# Questions at the Interface: An Antibody Fv Against a Hydrogenase Formation Chaperone

The target is a bacterial hydrogenase formation chaperone of the HypC/HybG/HupF family.

Target sequence: MCLAVPCKVIEIEGRHALVEGAGHRRQVETLLLKNKDVRVGDYLLVHEELAITILPTDEALRILKMIESLSELPGVH

Starting antibody Fv, each chain numbered sequentially from its first residue: VH: QVQLQESGPGLVKPSETLSLTCTVSGFSSSLSTVSWIRQPPGKGLEWIGYILNSGRTNFHSPLKSRVTISVDTSKNQFSLKLSSVTAADTAVYYCAKPPRYTEGRYRYGDGFAYWGQGTLVTVSS VL: DIQMTQSPSSLSASVGDRVTITCRASENIDNDLAWYQQKQGKAPKLLLYAADNLADGVPSRFSGSGSGTDYTLTISSLQPEDFATYFCQHSYDSSYTFGQGTKLEIK

Everything below is computed: a structure prediction model supplies the poses and the verdicts, and no assay has tested any of them.

## Heavy-chain CDR-H3 beside E11 and E13

Is heavy-chain R100N a neutral change as far as binding goes? In the starting design, R100 sits in CDR-H3 and packs on target E11. No, the change is predicted to be beneficial, and it carries forward into the parent sequence. N100 now hydrogen-bonds to E11 and packs on E13, while heavy-chain L31 gains packing on both acids. Some contacts go, including a hydrogen bond from heavy-chain Y50 to target R15. A likely reason is size: the shorter, still polar asparagine can meet E11 while leaving room for L31.

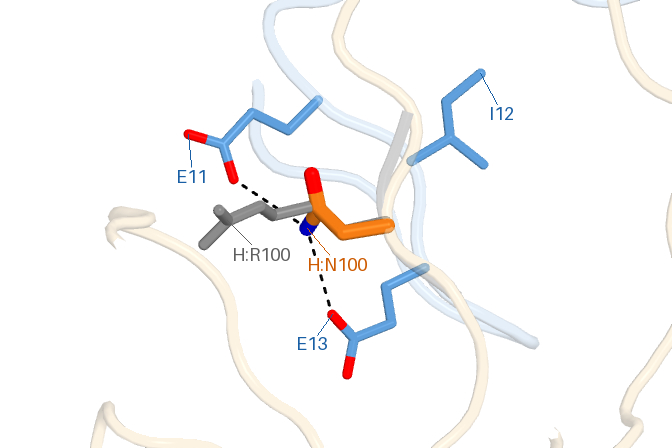
Heavy-chain R100N in close-up, with the old side chain gray, the new one orange and target residues E11, I12 and E13 blue. Here and below, any dashes link polar atoms that lie close in one sampled model; the text follows the consensus of the predictions, so the two can differ.

Does the variant with heavy-chain K97R and Y108F lose affinity for the target? Both residues are in CDR-H3. K97 forms a salt bridge with target E13, and Y108 packs on R15, T30, L31 and K34. Yes, the model expects weaker binding, so the parent sequence stays. It gives no contacts firm enough to read for either new residue. K97R keeps its positive charge, so the more visible loss is the tyrosine's polar hydroxyl, which phenylalanine lacks. That is only an inference, since the two changes are not separated.

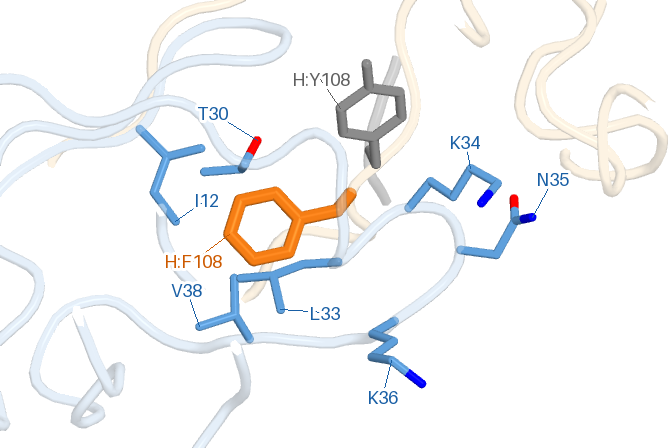
Heavy-chain Y108F in close-up, with target residues I12, T30, L33, K34, N35, K36 and V38.

## Heavy-chain CDR-H1 and CDR-H2 against H16 and Q27

Do the parent sequence and the variant with heavy-chain S30T and L52N bind about equally, true or false? S30, in CDR-H1, lies at the edge of contact with target E11, L18, R25 and Q27. L52, in CDR-H2, packs on H16 and Q27. False: the variant is predicted to bind worse, and it is set aside. The new contacts are too uncertain to describe. Asparagine is polar where leucine is oily, so weaker packing at position 52 is a plausible cause, though S30T may contribute.

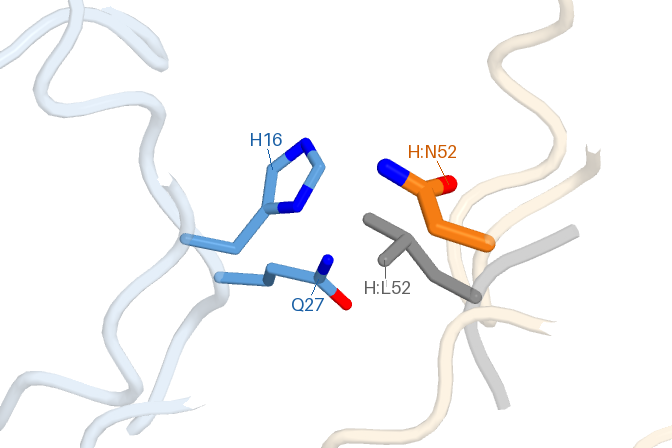
Heavy-chain L52N in close-up, with target residues H16 and Q27.

Real talk, is heavy-chain T33Y together with light-chain I29E bad news for binding? T33, in CDR-H1, makes a hydrogen bond to target E13 through its own backbone. I29, in CDR-L1, only grazes K34. Yes, predicted binding suffers badly, and the parent sequence is unchanged. The model offers no reliable contacts for either replacement. Tyrosine is much larger than threonine, so crowding near E13 may be part of the problem, but the round cannot divide the blame.

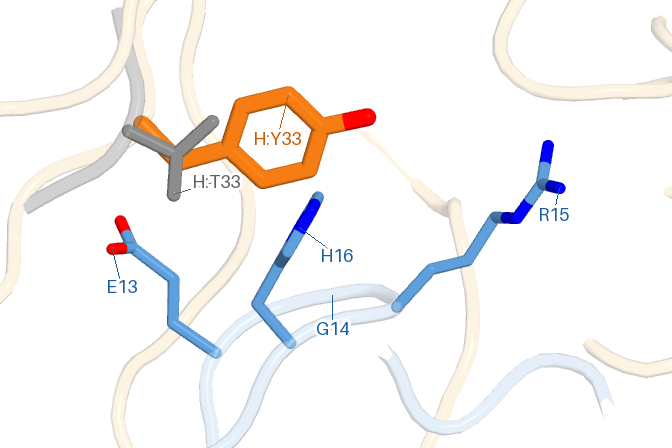
Heavy-chain T33Y in close-up, with target residues E13, G14, R15 and H16.

Is the pairing of heavy-chain T33L and Y108R neutral as far as binding goes? T33 again offers its backbone hydrogen bond to target E13, while Y108 packs on R15, T30, L31 and K34. No, it is predicted to be strongly detrimental, and neither change is kept. With no dependable pose for the new side chains, the contacts do not explain the size of the drop or say which change causes it.

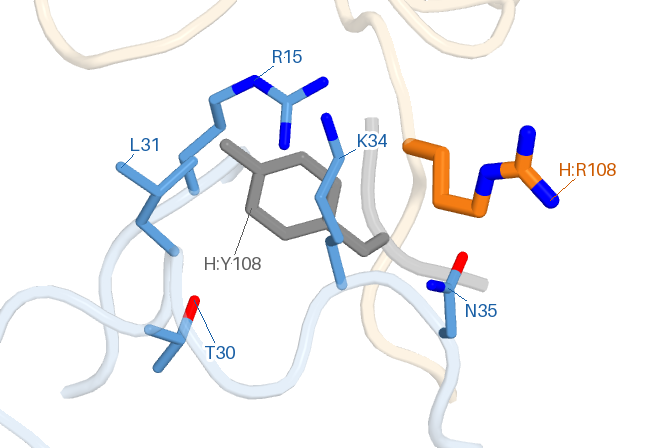
Heavy-chain Y108R in close-up, with target residues R15, T30, L31, K34 and N35.

## The far end of heavy-chain CDR-H3, by L31 to K36

Does the heavy-chain Y108K variant lose affinity for the target? This is a single change, and it replaces the tyrosine that packs on target R15, T30, L31 and K34. No, affinity is predicted to be about the same, and the parent sequence keeps Y108. K108 finds other partners: its side chain hydrogen-bonds to the backbone of L33, it packs on L33 and K36, and it pairs backbone to backbone with K36. Against that, light-chain D30 loses its contacts with K34, and heavy-chain G104 loses its backbone pairing with V40. Lysine also sits near K36, a like charge, so gains and costs may roughly cancel.

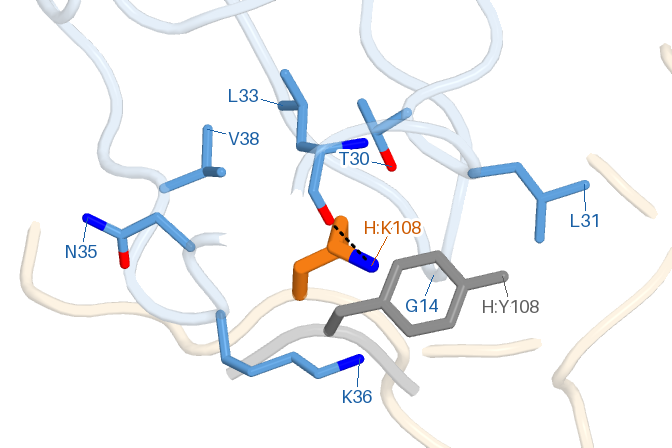
Heavy-chain Y108K in close-up, with target residues G14, T30, L31, L33, N35, K36 and V38.

## Heavy-chain CDR-H1 and CDR-H2 along the strand from E11 to Q27

Heavy-chain S29D plus L52T and the parent sequence bind the target about equally: true or false? S29, in CDR-H1, hydrogen-bonds to target E11, and L52 packs on H16 and Q27. False; the variant is predicted to bind worse, and it is not carried forward. T52 still packs on H16 and Q27, but D29 has no lasting contact with the target. Aspartate and E11 are both negative, so repulsion is a reasonable suspect. The smaller, less oily threonine could also matter.

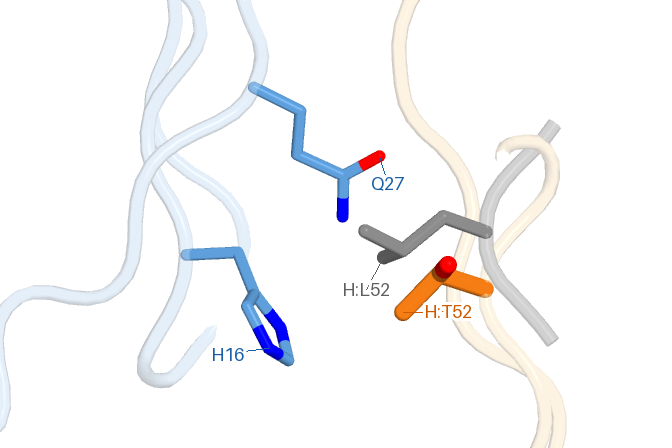
Heavy-chain L52T in close-up, with target residues H16 and Q27.

Real talk, is the trio of heavy-chain L52Y, P99N and N100R bad news for binding? L52 packs on target H16 and Q27, P99 lies at the margin of I12, E13 and G14, and N100 hydrogen-bonds to E11 while packing on E13. Yes, binding is predicted to suffer, and the parent sequence stands. Y52 keeps the packing of L52, and N99 is as marginal as P99. R100 even forms a salt bridge with E11, yet L31 loses its packing on E11 and E13. The larger arginine may cost more there than its charge returns, though the other two changes remain possible causes.

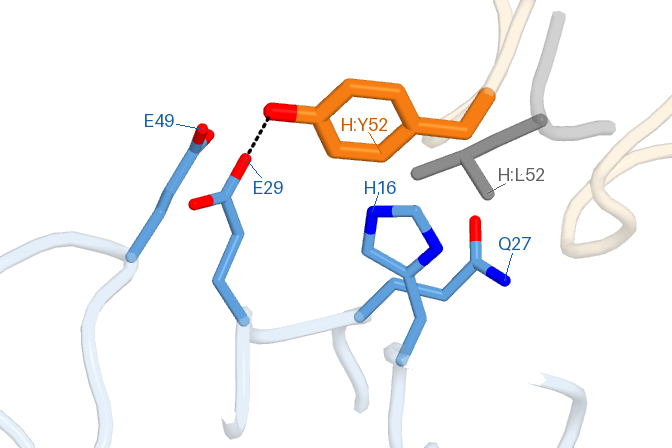
Heavy-chain L52Y in close-up, with target residues H16, Q27, E29 and E49.

Is the combination of heavy-chain L31D, light-chain D32N and light-chain Y96D neutral for binding? Heavy-chain L31, in CDR-H1, packs broadly on target E11, I12, E13, H16, A17, L18 and Q27. Light-chain D32, in CDR-L1, forms a salt bridge with K34, and Y96, in CDR-L3, packs on and hydrogen-bonds to R15. No, it is predicted to be detrimental, and the parent sequence remains. The model cannot place the new contacts securely. Putting a negative charge where an oily leucine sits beside E11 and E13 looks costly, but the share of each change is unknown.

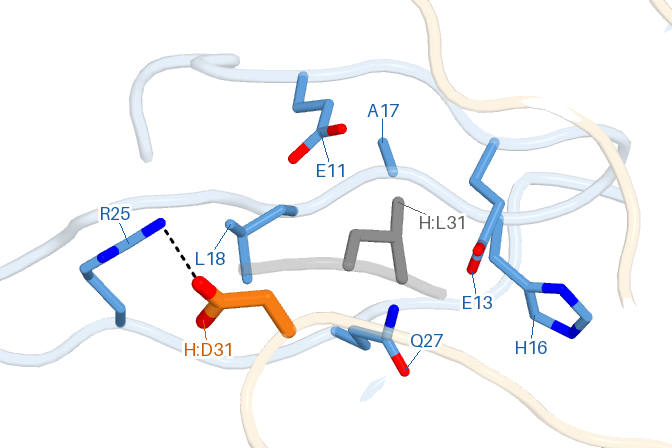
Heavy-chain L31D in close-up, with target residues E11, E13, H16, A17, L18, R25 and Q27.

Does the variant with heavy-chain S29G and P98S lose affinity? S29 hydrogen-bonds to target E11, and P98, in CDR-H3, packs on E13 and G14. No, affinity is predicted to hold about level, so the parent sequence is kept as it is. G29 and S98 make only marginal contact, but heavy-chain S30 picks up a hydrogen bond to E11. That may make up for the one S29 gives away.

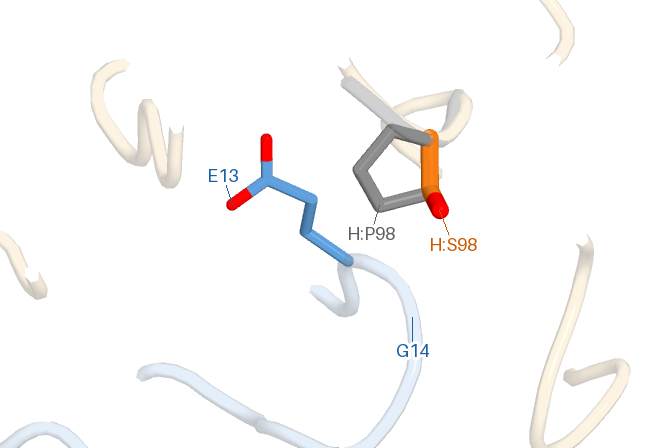
Heavy-chain P98S in close-up, with target residues E13 and G14.

## Heavy-chain CDR-H3 from E13 to D37

Do the parent sequence and the variant with heavy-chain P98H, P99K and Y108K bind about equally, true or false? P98 packs on target E13 and G14, P99 sits at the edge of I12, E13 and G14, and Y108 packs on R15, T30, L31 and K34. False: the variant is predicted to bind far better, and all three changes join the parent sequence. H98 keeps the packing of P98, and K99 stays marginal. K108 pairs with K36 through the backbone, heavy-chain R107 gains a salt bridge with D37, and light-chain D30 and D32 shift their salt bridges from K34 to K36. Y108K alone came out neutral, so the gain probably needs P98H, P99K or the combination. A positive K99 near E13 may help.

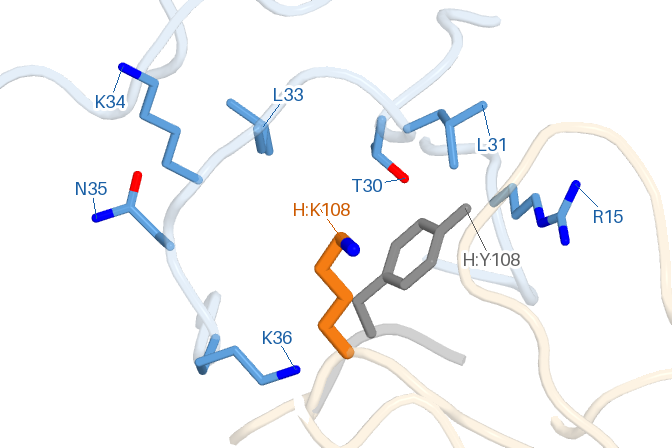
Heavy-chain Y108K in close-up, with target residues R15, T30, L31, L33, K34, N35 and K36.

Real talk, is heavy-chain S29G with R105V bad news for binding? S29 hydrogen-bonds to target E11. R105, in CDR-H3, packs on D37 and R39 and forms a salt bridge with D37. No, good news: predicted binding rises, and both changes carry forward. V105 gives up the salt bridge but still packs on D37 and R39. Heavy-chain S30 and L31 now make backbone hydrogen bonds to E11. Removing arginine's positive charge from beside R39 may help, though the round does not isolate it from S29G.

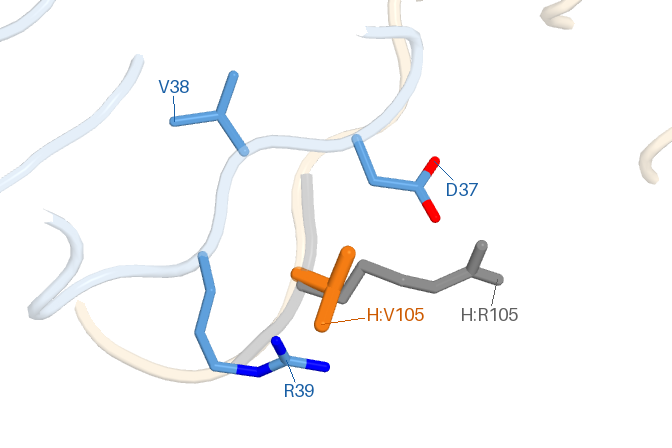
Heavy-chain R105V in close-up, with target residues D37, V38 and R39.

Is the set of heavy-chain T33E, heavy-chain V105W and light-chain D30P a neutral change? T33 makes its backbone hydrogen bond to target E13, V105 packs on D37 and R39, and light-chain D30 packs on K36 and forms a salt bridge with it. No, it is predicted to be severely detrimental, and the parent sequence holds. No new contact can be trusted here. Light-chain P30 cannot replace the charge that D30 offers K36, which is one likely cost among several.

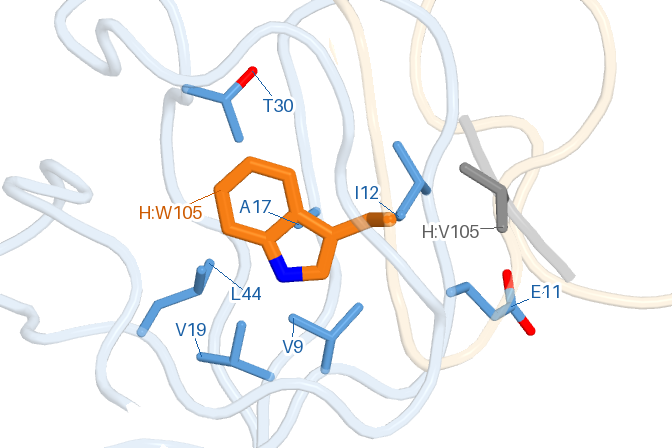
Heavy-chain V105W in close-up, with the variant laid onto the earlier design's pose and target residues V9, E11, I12, A17, V19, T30 and L44.

Does the variant with heavy-chain G29S, G104V and R107I lose affinity for the target? G29 only skims target E11, G104 pairs backbone to backbone with V40, and R107 forms a salt bridge with D37. Yes, a large loss is predicted, and the parent sequence stays. S29 regains a hydrogen bond to E11, but S30 and L31 lose theirs. V104 barely reaches V40, and I107 has no stable partner. Isoleucine carries no charge to answer D37, a probable contributor that cannot be weighed separately from the others.

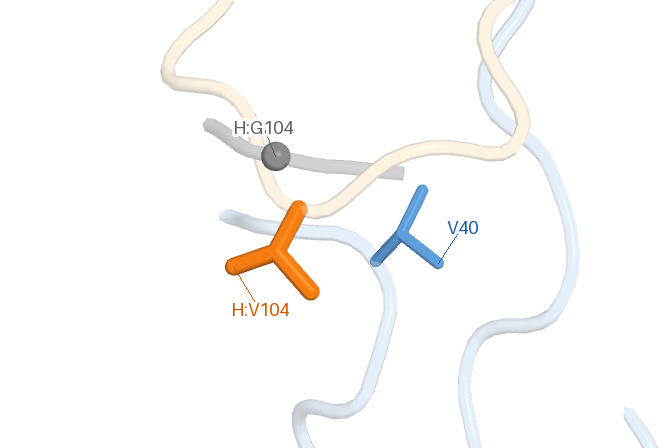
Heavy-chain G104V in close-up, with target residue V40.

Heavy-chain T33L with K108F matches the parent sequence in binding: true or false? T33 hydrogen-bonds to target E13 through its backbone. K108 pairs with K36 through the backbone, packs on it, and uses its side chain to hydrogen-bond to the backbone of L31 and L33. False; the variant is predicted to bind far worse and is dropped. Its contacts are unresolved, but phenylalanine's side chain cannot make the hydrogen bonds that lysine makes. T33L may be equally to blame.

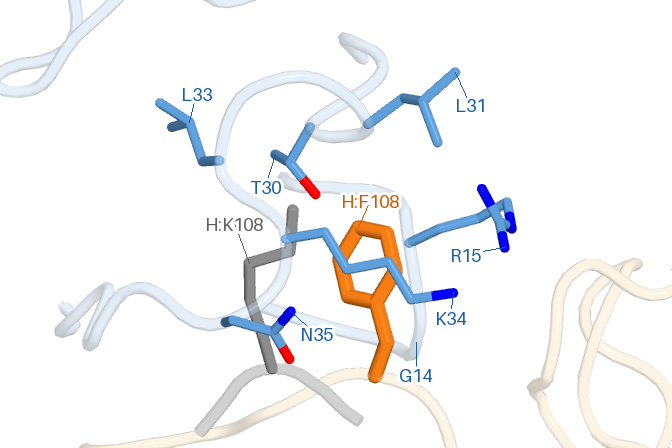
Heavy-chain K108F in close-up, with target residues G14, R15, T30, L31, L33, K34 and N35.

## The assembled interface

Which design stands at the end? It is the parent sequence with heavy-chain S29G, P98H, P99K, R100N, R105V and Y108K, and it is predicted to bind far better than the start.

Final design: VH: QVQLQESGPGLVKPSETLSLTCTVSGFSGSLSTVSWIRQPPGKGLEWIGYILNSGRTNFHSPLKSRVTISVDTSKNQFSLKLSSVTAADTAVYYCAKHKNYTEGVYRKGDGFAYWGQGTLVTVSS VL: DIQMTQSPSSLSASVGDRVTITCRASENIDNDLAWYQQKQGKAPKLLLYAADNLADGVPSRFSGSGSGTDYTLTISSLQPEDFATYFCQHSYDSSYTFGQGTKLEIK

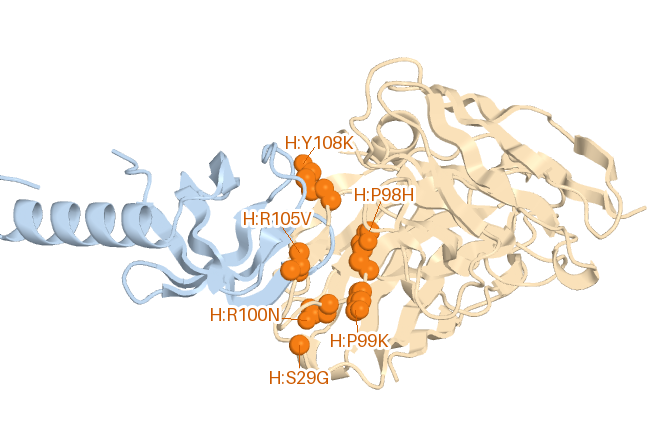
The whole final complex, with the target pale blue, the binder pale orange and the side chains that differ from the start shown as orange spheres.

## What this target wants from a binder

What carries the interface? The predictions favor oily leucines at heavy-chain 31 and 52, facing the surface from E11 to Q27. Every replacement tried at either position falls in a losing combination. They also favor keeping threonine at heavy-chain 33, where tyrosine, leucine and glutamate all appear in steep losses, though never alone.

What suits CDR-H3? Near E11 and E13, the predictions favor K97 for its charge and a compact, polar N100. H98 and K99 belong to a strongly favored set, but their separate value is untested. Further along, they favor G104 for its backbone pairing, a modest V105, and R107 to meet D37. At 108, tyrosine and lysine look interchangeable when swapped alone, while phenylalanine and arginine appear only in losing combinations.

What does the light chain add? Acids at 30 and 32 answer the target's lysines, and Y96 meets R15.

What is best avoided? The predictions advise against acids beside E11 and E13, and against giving up charges that pair with D37 or the lysines. Those warnings rest on combined changes, so they are leanings rather than rules.